Interviewer: The target is a lipocalin family protein from Lutimonas, possibly one domain of it: MKKIKYMLIMFVALTTAVSCTDDGTDDVNPIIGTWVLSESAEGIEISLEATFHENNKGTMVATVSFAGESASENSSFSWSTEGDQLTMTMEGETEVSTYLIVGNKLTITDDEGEITVLTRA

The starting nanobody, numbered sequentially along the chain, is: QVQLQESGGGLVQAGGSLRLSCAASGHIDSILIVGWFRQAPGKEREFVGAISWRGGSTSYADSVKDRFTISRDNAKNTVYLEMNNLKPEDTAVYYCAALSFNPFRLLRGSPFDYWGQGTQVTVSS

Predicted structure:
Amino acid sequence: MKKIKYMLIMFVALTTAVSCTDDGTDDVNPIIGTWVLSESAEGIEISLEATFHENNKGTMVATVSFAGESASENSSFSWSTEGDQLTMTMEGETEVSTYLIVGNKLTITDDEGEITVLTRA
Amino acid sequence: QVQLQESGGGLVQAGGSLRLSCAASGHIDSILIVGWFRQAPGKEREFVGAISWRGGSTSYADSVKDRFTISRDNAKNTVYLEMNNLKPEDTAVYYCAALSFNPFRLLRGSPFDYWGQGTQVTVSS
């Protein structure tokens, strides 16, 4: 049994999705896969691993380390893309962002203009 | 949602002591870290110290190390900042803040999602 606790908010996003497309038999969305981010501030280390699965589902693992202690939380989300827009829903809350994939980088810009860059794992 | 309320600020003489409280309510099980910050007039907000919510481990800014102590009362869902040997330069509005897990959000210079309204501490000569 998992307890998932958080408040949502916001994100960052971008201009356009890049994909290689074929005639009807290749539906792989380039966002599918695992993306990672690490940040540190104030002696706190945060890592985020987001996996976008087929069928518009995903999982996210966040790990927080501080003063020799660490904790991890797992979350499930749903997602969709339309043009350069990424919609994510988790625990009944929905966020819409602009996203851009260039090479191994996923850049997400939220509606306040905050930018997050993740790297393909 | 987490709500934080600071209390215990006031006027104190240099060399004195004061204890601030940060009472947490709401979805407190989501809290991972509680931090203390302060902001003096005309200065940027600065980190004072933090405590892990469950484990109780602490870390402090160098400027207050050895004078300030952070602790938690599990039964009251309250974090304390005990300030000893206070100096005029400790005069500031003191804020507590909570970091909780938020998978939609990245760090924006400070990983803390929830903030109290602050309590004034004034240290006179």
């Amino acid at each position: 049994m998992k307890k998932i606790k958080y408040m949502l908010i916001m994100f960052v996003a971008l201009t356009t999705a890049v994909s290689c497309t074929d005639d009807g038999t290749d539906d792989v969305n380039p966002i599918i896969g695992t993306w990672v981010l690490s940040e540190s501030a104030e002696g706190i280390e945060i890592s985020l691993e987001a996996t976008f699965h087929e069928n518009n589902k995903g999982t996210m693992v966040a790990t927080v380390s501080f003063a020799g202690e660490s904790a991890s939380e797992n979350s499930s989300f749903s997602w969709s893309t339309e043009g350069d827009q990424l919609t994510m829903t988790m625990e009944g809350e929905t966020e819409v962002s602009t996203y851009l994939i260039v090479g191994n980088k996923l850049t997400i810009t939220d509606d306040e203009g905050e930018i997050t860059v993740l790297t393909r794992a | 949602q987490v709500q934080l309320q600071e209390s215990g600020g006031g006027l104190v003489q240099a060399g004195g002591s004061l204890r601030l409280s940060c009472a947490a309510s709401g979805h407190i099980d989501s809290i991972l870290i509680v931090g203390w910050f302060r902001q003096a007039p005309g200065k940027e907000r600065e980190f004072v110290g933090a405590i892990s919510w469950r484990g109780g481990s602490t870390s402090y800014a160098d400027s207050v190390k050895d004078r300030f102590t952070i602790s938690r009362d599990n039964a009251k869902n309250t974090v304390y900042l005990e300030m000893n040997n206070l100096k005029p330069e400790d005069t500031a509005v003191y804020y507590c803040a909570a970091l909780s897990f938020n998978p939609f959000r990245l760090l924006r210079g400070s990983p803390f999602d929830y903030w109290g309204q602050g309590t004034q501490v004034t240290v006179s000569s």

All structures and outcomes here are computed predictions, with no binding measured.

What happens with S52P and F101L together?

Designer: The mutant is predicted to bind worse. In the binder's CDR2, Ser52 donates a hydrogen bond to target Glu69, which proline cannot do; it rests against target Phe66 instead. In CDR3, Leu101 keeps the phenylalanine's contacts with target Ala62 and Glu73. The lost bond may matter, but the pose also shifts, and neither mutation is tested alone.

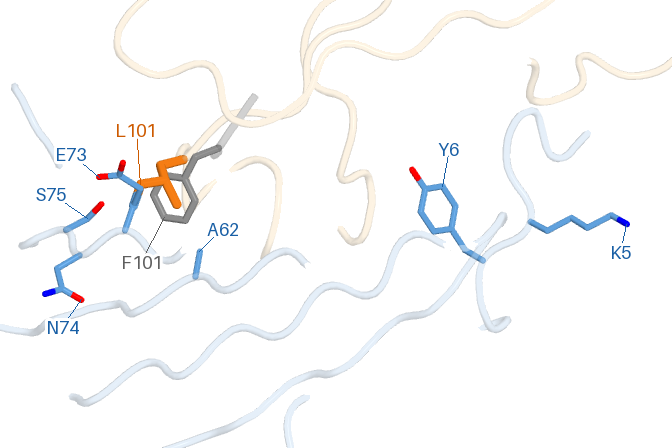
F101L near target Ala62 and Glu73, with the old side chain gray, the new one orange and target residues blue. In every panel, a dashed line is a polar contact in that particular model; the text follows the consensus of the predictions, so the two can differ.

Interviewer: What about N102F, in CDR3?

Designer: It underperforms the starting design in silico. Binder Asn102 has no consistent contact with the target, and with phenylalanine there the complex cannot be placed reliably. Asparagine might help shape the loop, but contacts cannot settle that.

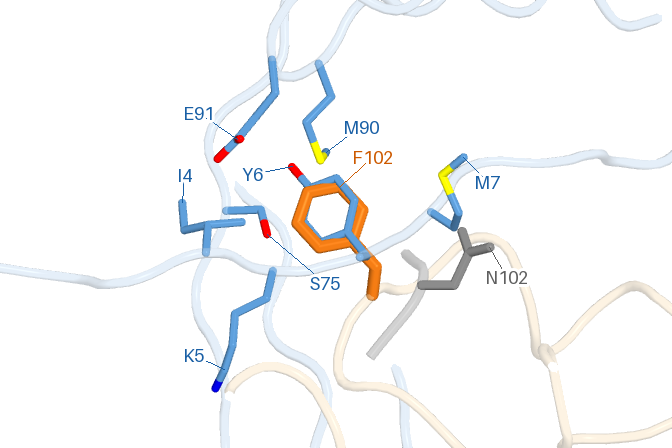
N102F laid onto the earlier pose, near target Ser75, Met90 and Glu91.

Interviewer: And S59R with R108L?

Designer: Predicted binding is essentially unchanged, so the starting design stays. In CDR2, Arg59 retains the serine's contact with target Phe66 and adds Gly43. In CDR3, Leu108 gives up a salt bridge to target Glu112 and lies against target Glu95. The pose moves, bringing binder Leu107 onto target Leu48 and Ile108, so gains and losses may cancel.

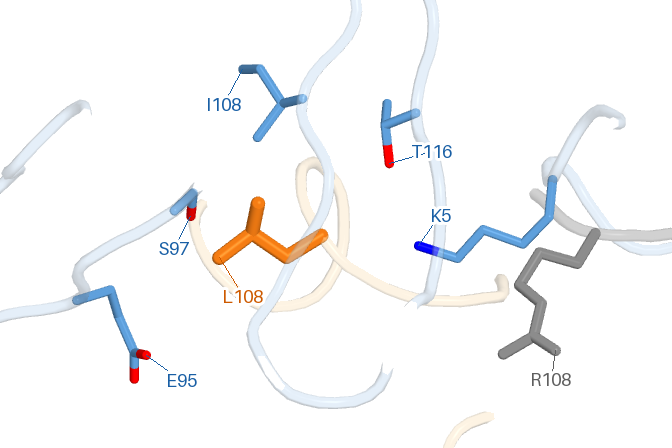
R108L near target Glu95 and Ile108, with the old binder laid onto the new pose.

Interviewer: How do F104W and F112W fare, both in CDR3?

Designer: Together they are predicted to stabilize the complex, and this mutant becomes the running best. Binder Trp104 keeps the phenylalanine's contacts with target Met88, Met90 and Glu95, adds Glu93, and hydrogen-bonds to the Met90 backbone. Tryptophan offers both a broad face for methionines and a ring NH that phenylalanine lacks. Binder Trp112 stays on target Ile44, while binder Pro103 gains target Ser75 and Glu91. The credit belongs to the pair.

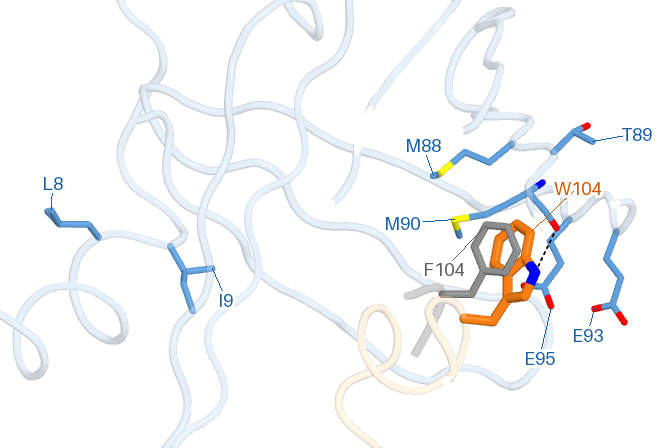
F104W beside target Met88, Met90, Glu93 and Glu95.

Interviewer: What does L106H do to that design?

Designer: Predicted binding is weaker. Binder Leu106, in CDR3, sits against Ile46 on a target strand, whereas histidine only grazes target Leu37, Leu48 and Thr116. The pose shifts, and binder Trp104 loses its hydrogen bond. A polar ring probably suits this greasy patch poorly.

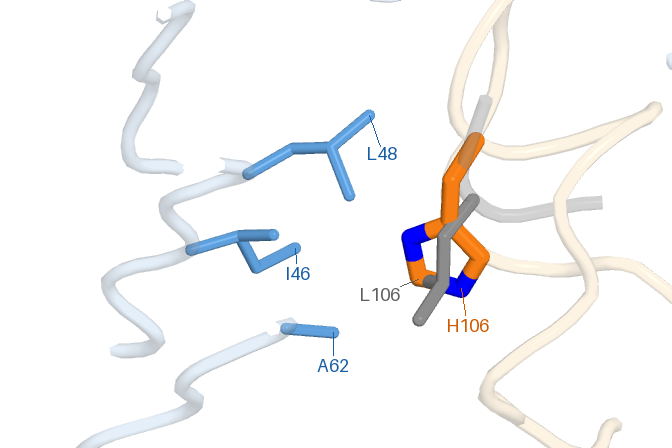
L106H near target Ile46, Leu48 and Ala62.

Interviewer: Suppose we combine I33F and L99T?

Designer: That mutant is predicted to bind far worse. In CDR1, Phe33 keeps the isoleucine's contact with target Phe66 but trades Ile44 for Val64. In CDR3, Leu99 lies against target Ile44 and Val64, which the shorter, more polar threonine hardly reaches. Binder Trp104's hydrogen bond also disappears. Both mutations withdraw from target Ile44, a plausible cause, though their effects cannot be separated.

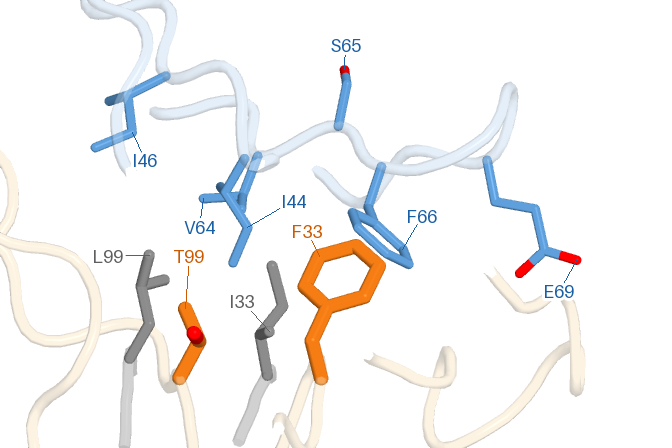
I33F and L99T around target Ile44, Val64 and Phe66.

Interviewer: What comes of W104R?

Designer: It is predicted to destabilize the complex. Binder Arg104 forms a salt bridge with target Glu95 but loses the tryptophan's contacts with Met88, Met90 and Glu93, along with the backbone bond. Pairing charges apparently cannot repay the lost packing.

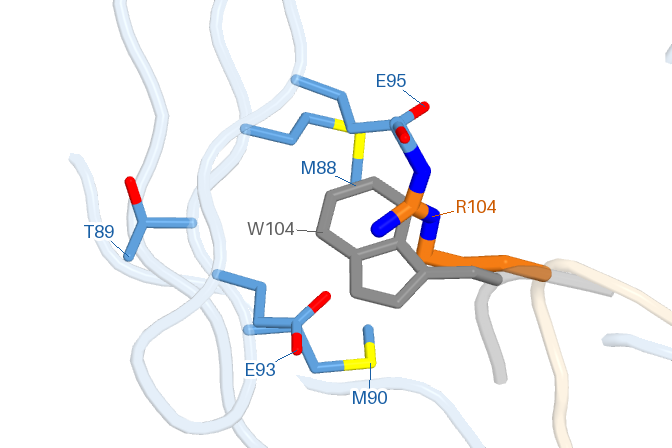
W104R among target Met88, Met90, Glu93 and Glu95.

Interviewer: And W104K?

Designer: Predicted binding is reduced. Binder Lys104 retains both the packing and the backbone bond with target Met90 and makes a salt bridge to Glu93, but leaves Met88 and Glu95. Binder Ser57 also loses its bond to target Glu69. A thin, flexible chain seems a poor substitute for the broad ring, even with the Met90 bond intact.

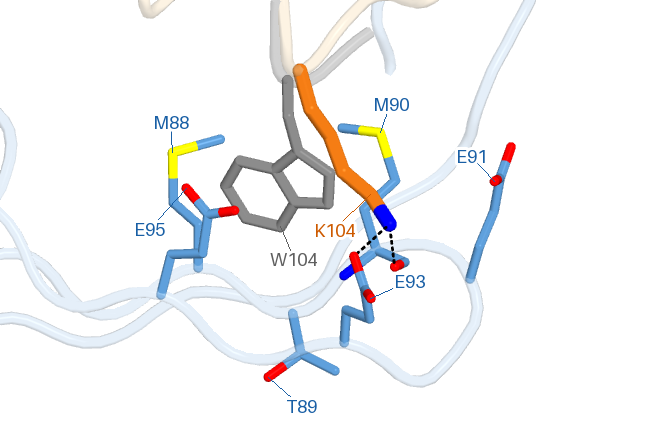
W104K near target Met88, Met90 and Glu93.

Interviewer: What about F101N with L106F?

Designer: It performs about level with the running best in silico and is not carried forward. Binder Phe101 spans target Ala62, Val64, Ala71, Ser72 and Glu73; asparagine keeps only Glu73, now with a hydrogen bond. Meanwhile, binder Phe106 extends beyond the leucine's partner, target Ile46, to Leu48, Ala62 and Val64. One ring may be covering hydrophobic surface that the other vacates.

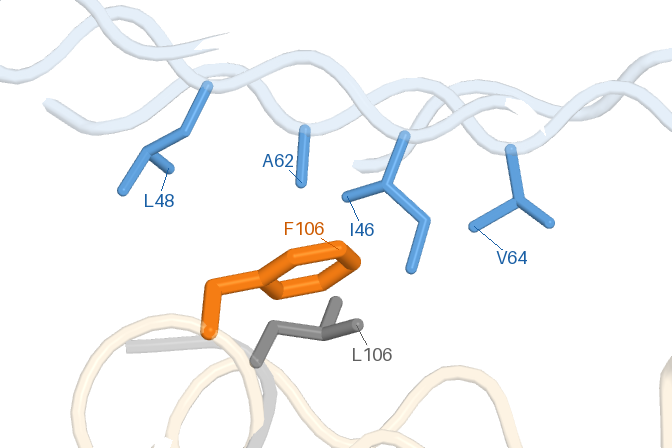
L106F with target Ile46, Leu48, Ala62 and Val64.

Interviewer: How does W104Y compare?

Designer: It underperforms in silico. Of the tryptophan's partners, binder Tyr104 keeps only target Glu95. The pose changes, and binder Arg108 loses its salt bridge to that same glutamate. Being aromatic appears insufficient; tryptophan's shape and the position of its NH probably matter.

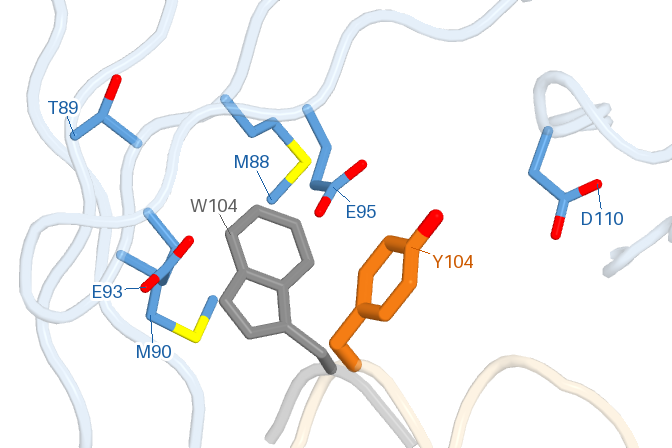
W104Y near target Met88, Met90 and Glu95.

Interviewer: And S57N together with L106R?

Designer: The predicted binding is weaker. In CDR2, Asn57 preserves the serine's hydrogen bond to target Glu69 and adds one to the Ala67 backbone. But binder Arg106 finds no lasting contact where leucine met target Ile46, and binder Trp104's bond is lost. Given the histidine result, I suspect the charge at 106, although this pair doesn't isolate it.

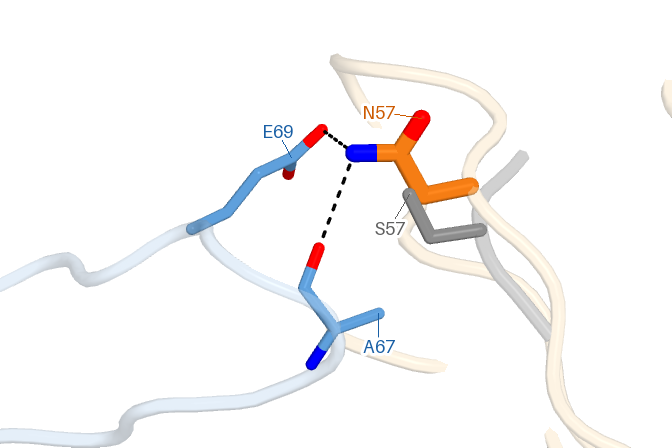
S57N beside target Ala67 and Glu69.

Interviewer: What happens with I51W and W104V?

Designer: They are predicted to destabilize the complex. Binder position 51, in CDR2, only brushes target Phe66 with either side chain. Binder Val104 touches just target Glu93, losing both methionines and the backbone bond. Valine's short reach is the likelier cause, though a bulky Trp51 could contribute.

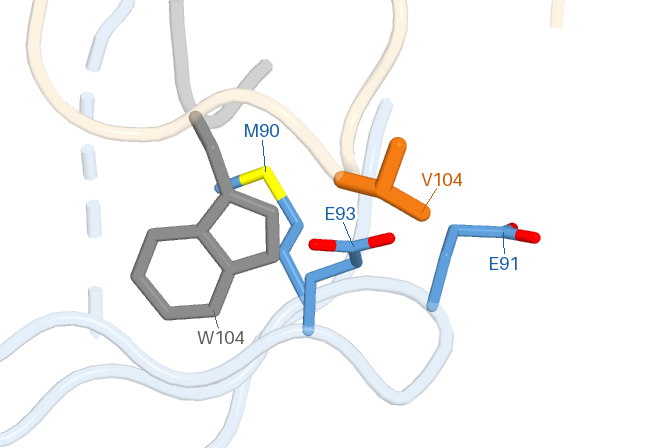
W104V near target Met90 and Glu93, with the old binder laid onto the new pose.

Interviewer: And L99V with W104D?

Designer: Predicted binding is reduced. Binder Val99 only skims target Ile44 and Val64, where leucine packed. Binder Asp104 gives up the tryptophan's contacts and puts a negative charge near target Glu95, inviting repulsion. The pose shifts, and binder Trp112 gains a hydrogen bond to target Glu42, apparently too little compensation. Either mutation could be costly.

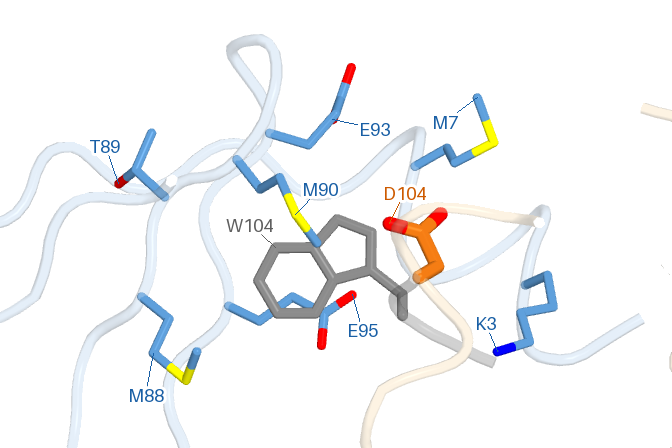
W104D near target Met90, Glu93 and Glu95.

Interviewer: What does R108K do?

Designer: Predicted binding is much stronger, making this the new running best. Binder Lys108 does what arginine did, forming salt bridges with target Glu95 and Asp110 and lying against Asp110. Lysine's compact charged tip might fit between the acids more easily, but the unchanged contacts don't explain so large a gain.

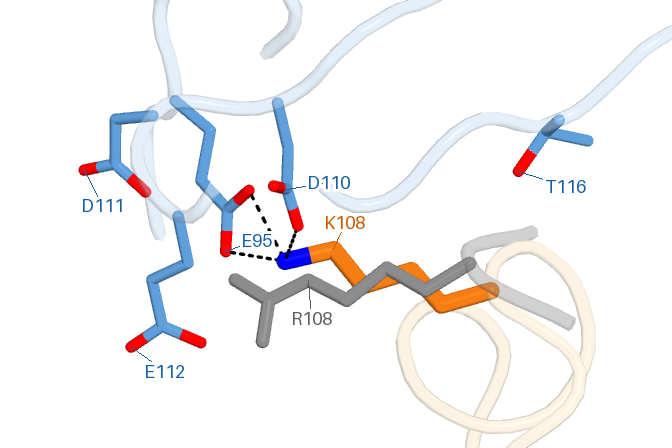
R108K with target Glu95 and Asp110.

Interviewer: And P103F on top of that?

Designer: It outperforms the running best in silico and is kept. Binder Pro103, in CDR3, touches target Ser75, Met90 and Glu91. Phenylalanine retains those and reaches Met60, Ala62, Glu73 and Asn74, while binder Leu107 gains target Thr116. The larger ring probably covers strand surface that proline leaves open.

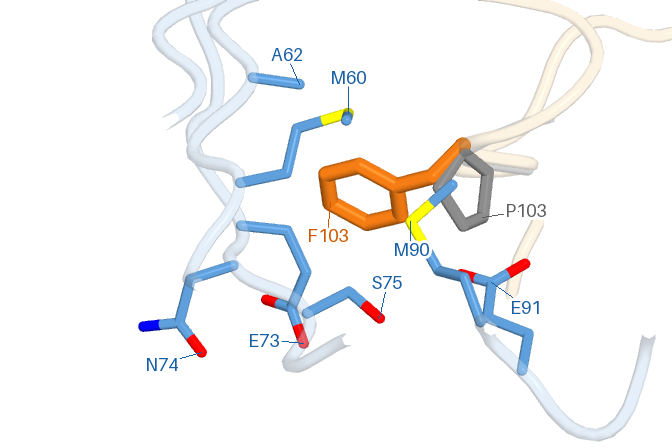
P103F among target Met60, Ala62, Glu73, Asn74, Ser75, Met90 and Glu91.

Interviewer: Which design comes out best overall?

Designer: The one carrying P103F, F104W, R108K and F112W, all in CDR3. It is predicted to bind far better than the start, with a confidently modelled interface: QVQLQESGGGLVQAGGSLRLSCAASGHIDSILIVGWFRQAPGKEREFVGAISWRGGSTSYADSVKDRFTISRDNAKNTVYLEMNNLKPEDTAVYYCAALSFNFWRLLKGSPWDYWGQGTQVTVSS

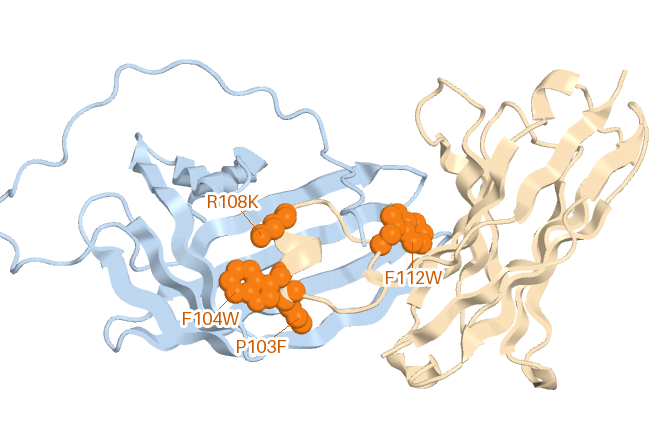
The final complex, with the target pale blue, the binder pale orange and side chains that differ from the start as orange spheres.

Interviewer: So what does this target want from a binder?

Designer: The predictions favor a hydrophobic CDR3 spread across the target's strands, with polar anchors alongside. At binder 103, they favor phenylalanine reaching target Met60 and Met90. At 104, they favor tryptophan, covering target Met88 and Met90 and bonding to the backbone. At 108, lysine is preferred to arginine beside target Glu95 and Asp110.

Binder Ile33, Leu99 and Trp112 cover target Ile44, Phe101 lies over target Ala62 and Val64, and Leu106 and Leu107 meet target Leu48. In CDR2, Ser52 and Ser57 supply hydrogen bonds to target Glu69.

The predictions disfavor smaller or charged replacements for binder Trp104, polar residues at 106 and phenylalanine at 102. Shortening Leu99 or putting proline at 52 also looks risky, though those mutations appear only in pairs. Even near the target's acidic residues, a new salt bridge seems a poor trade for broad hydrophobic packing.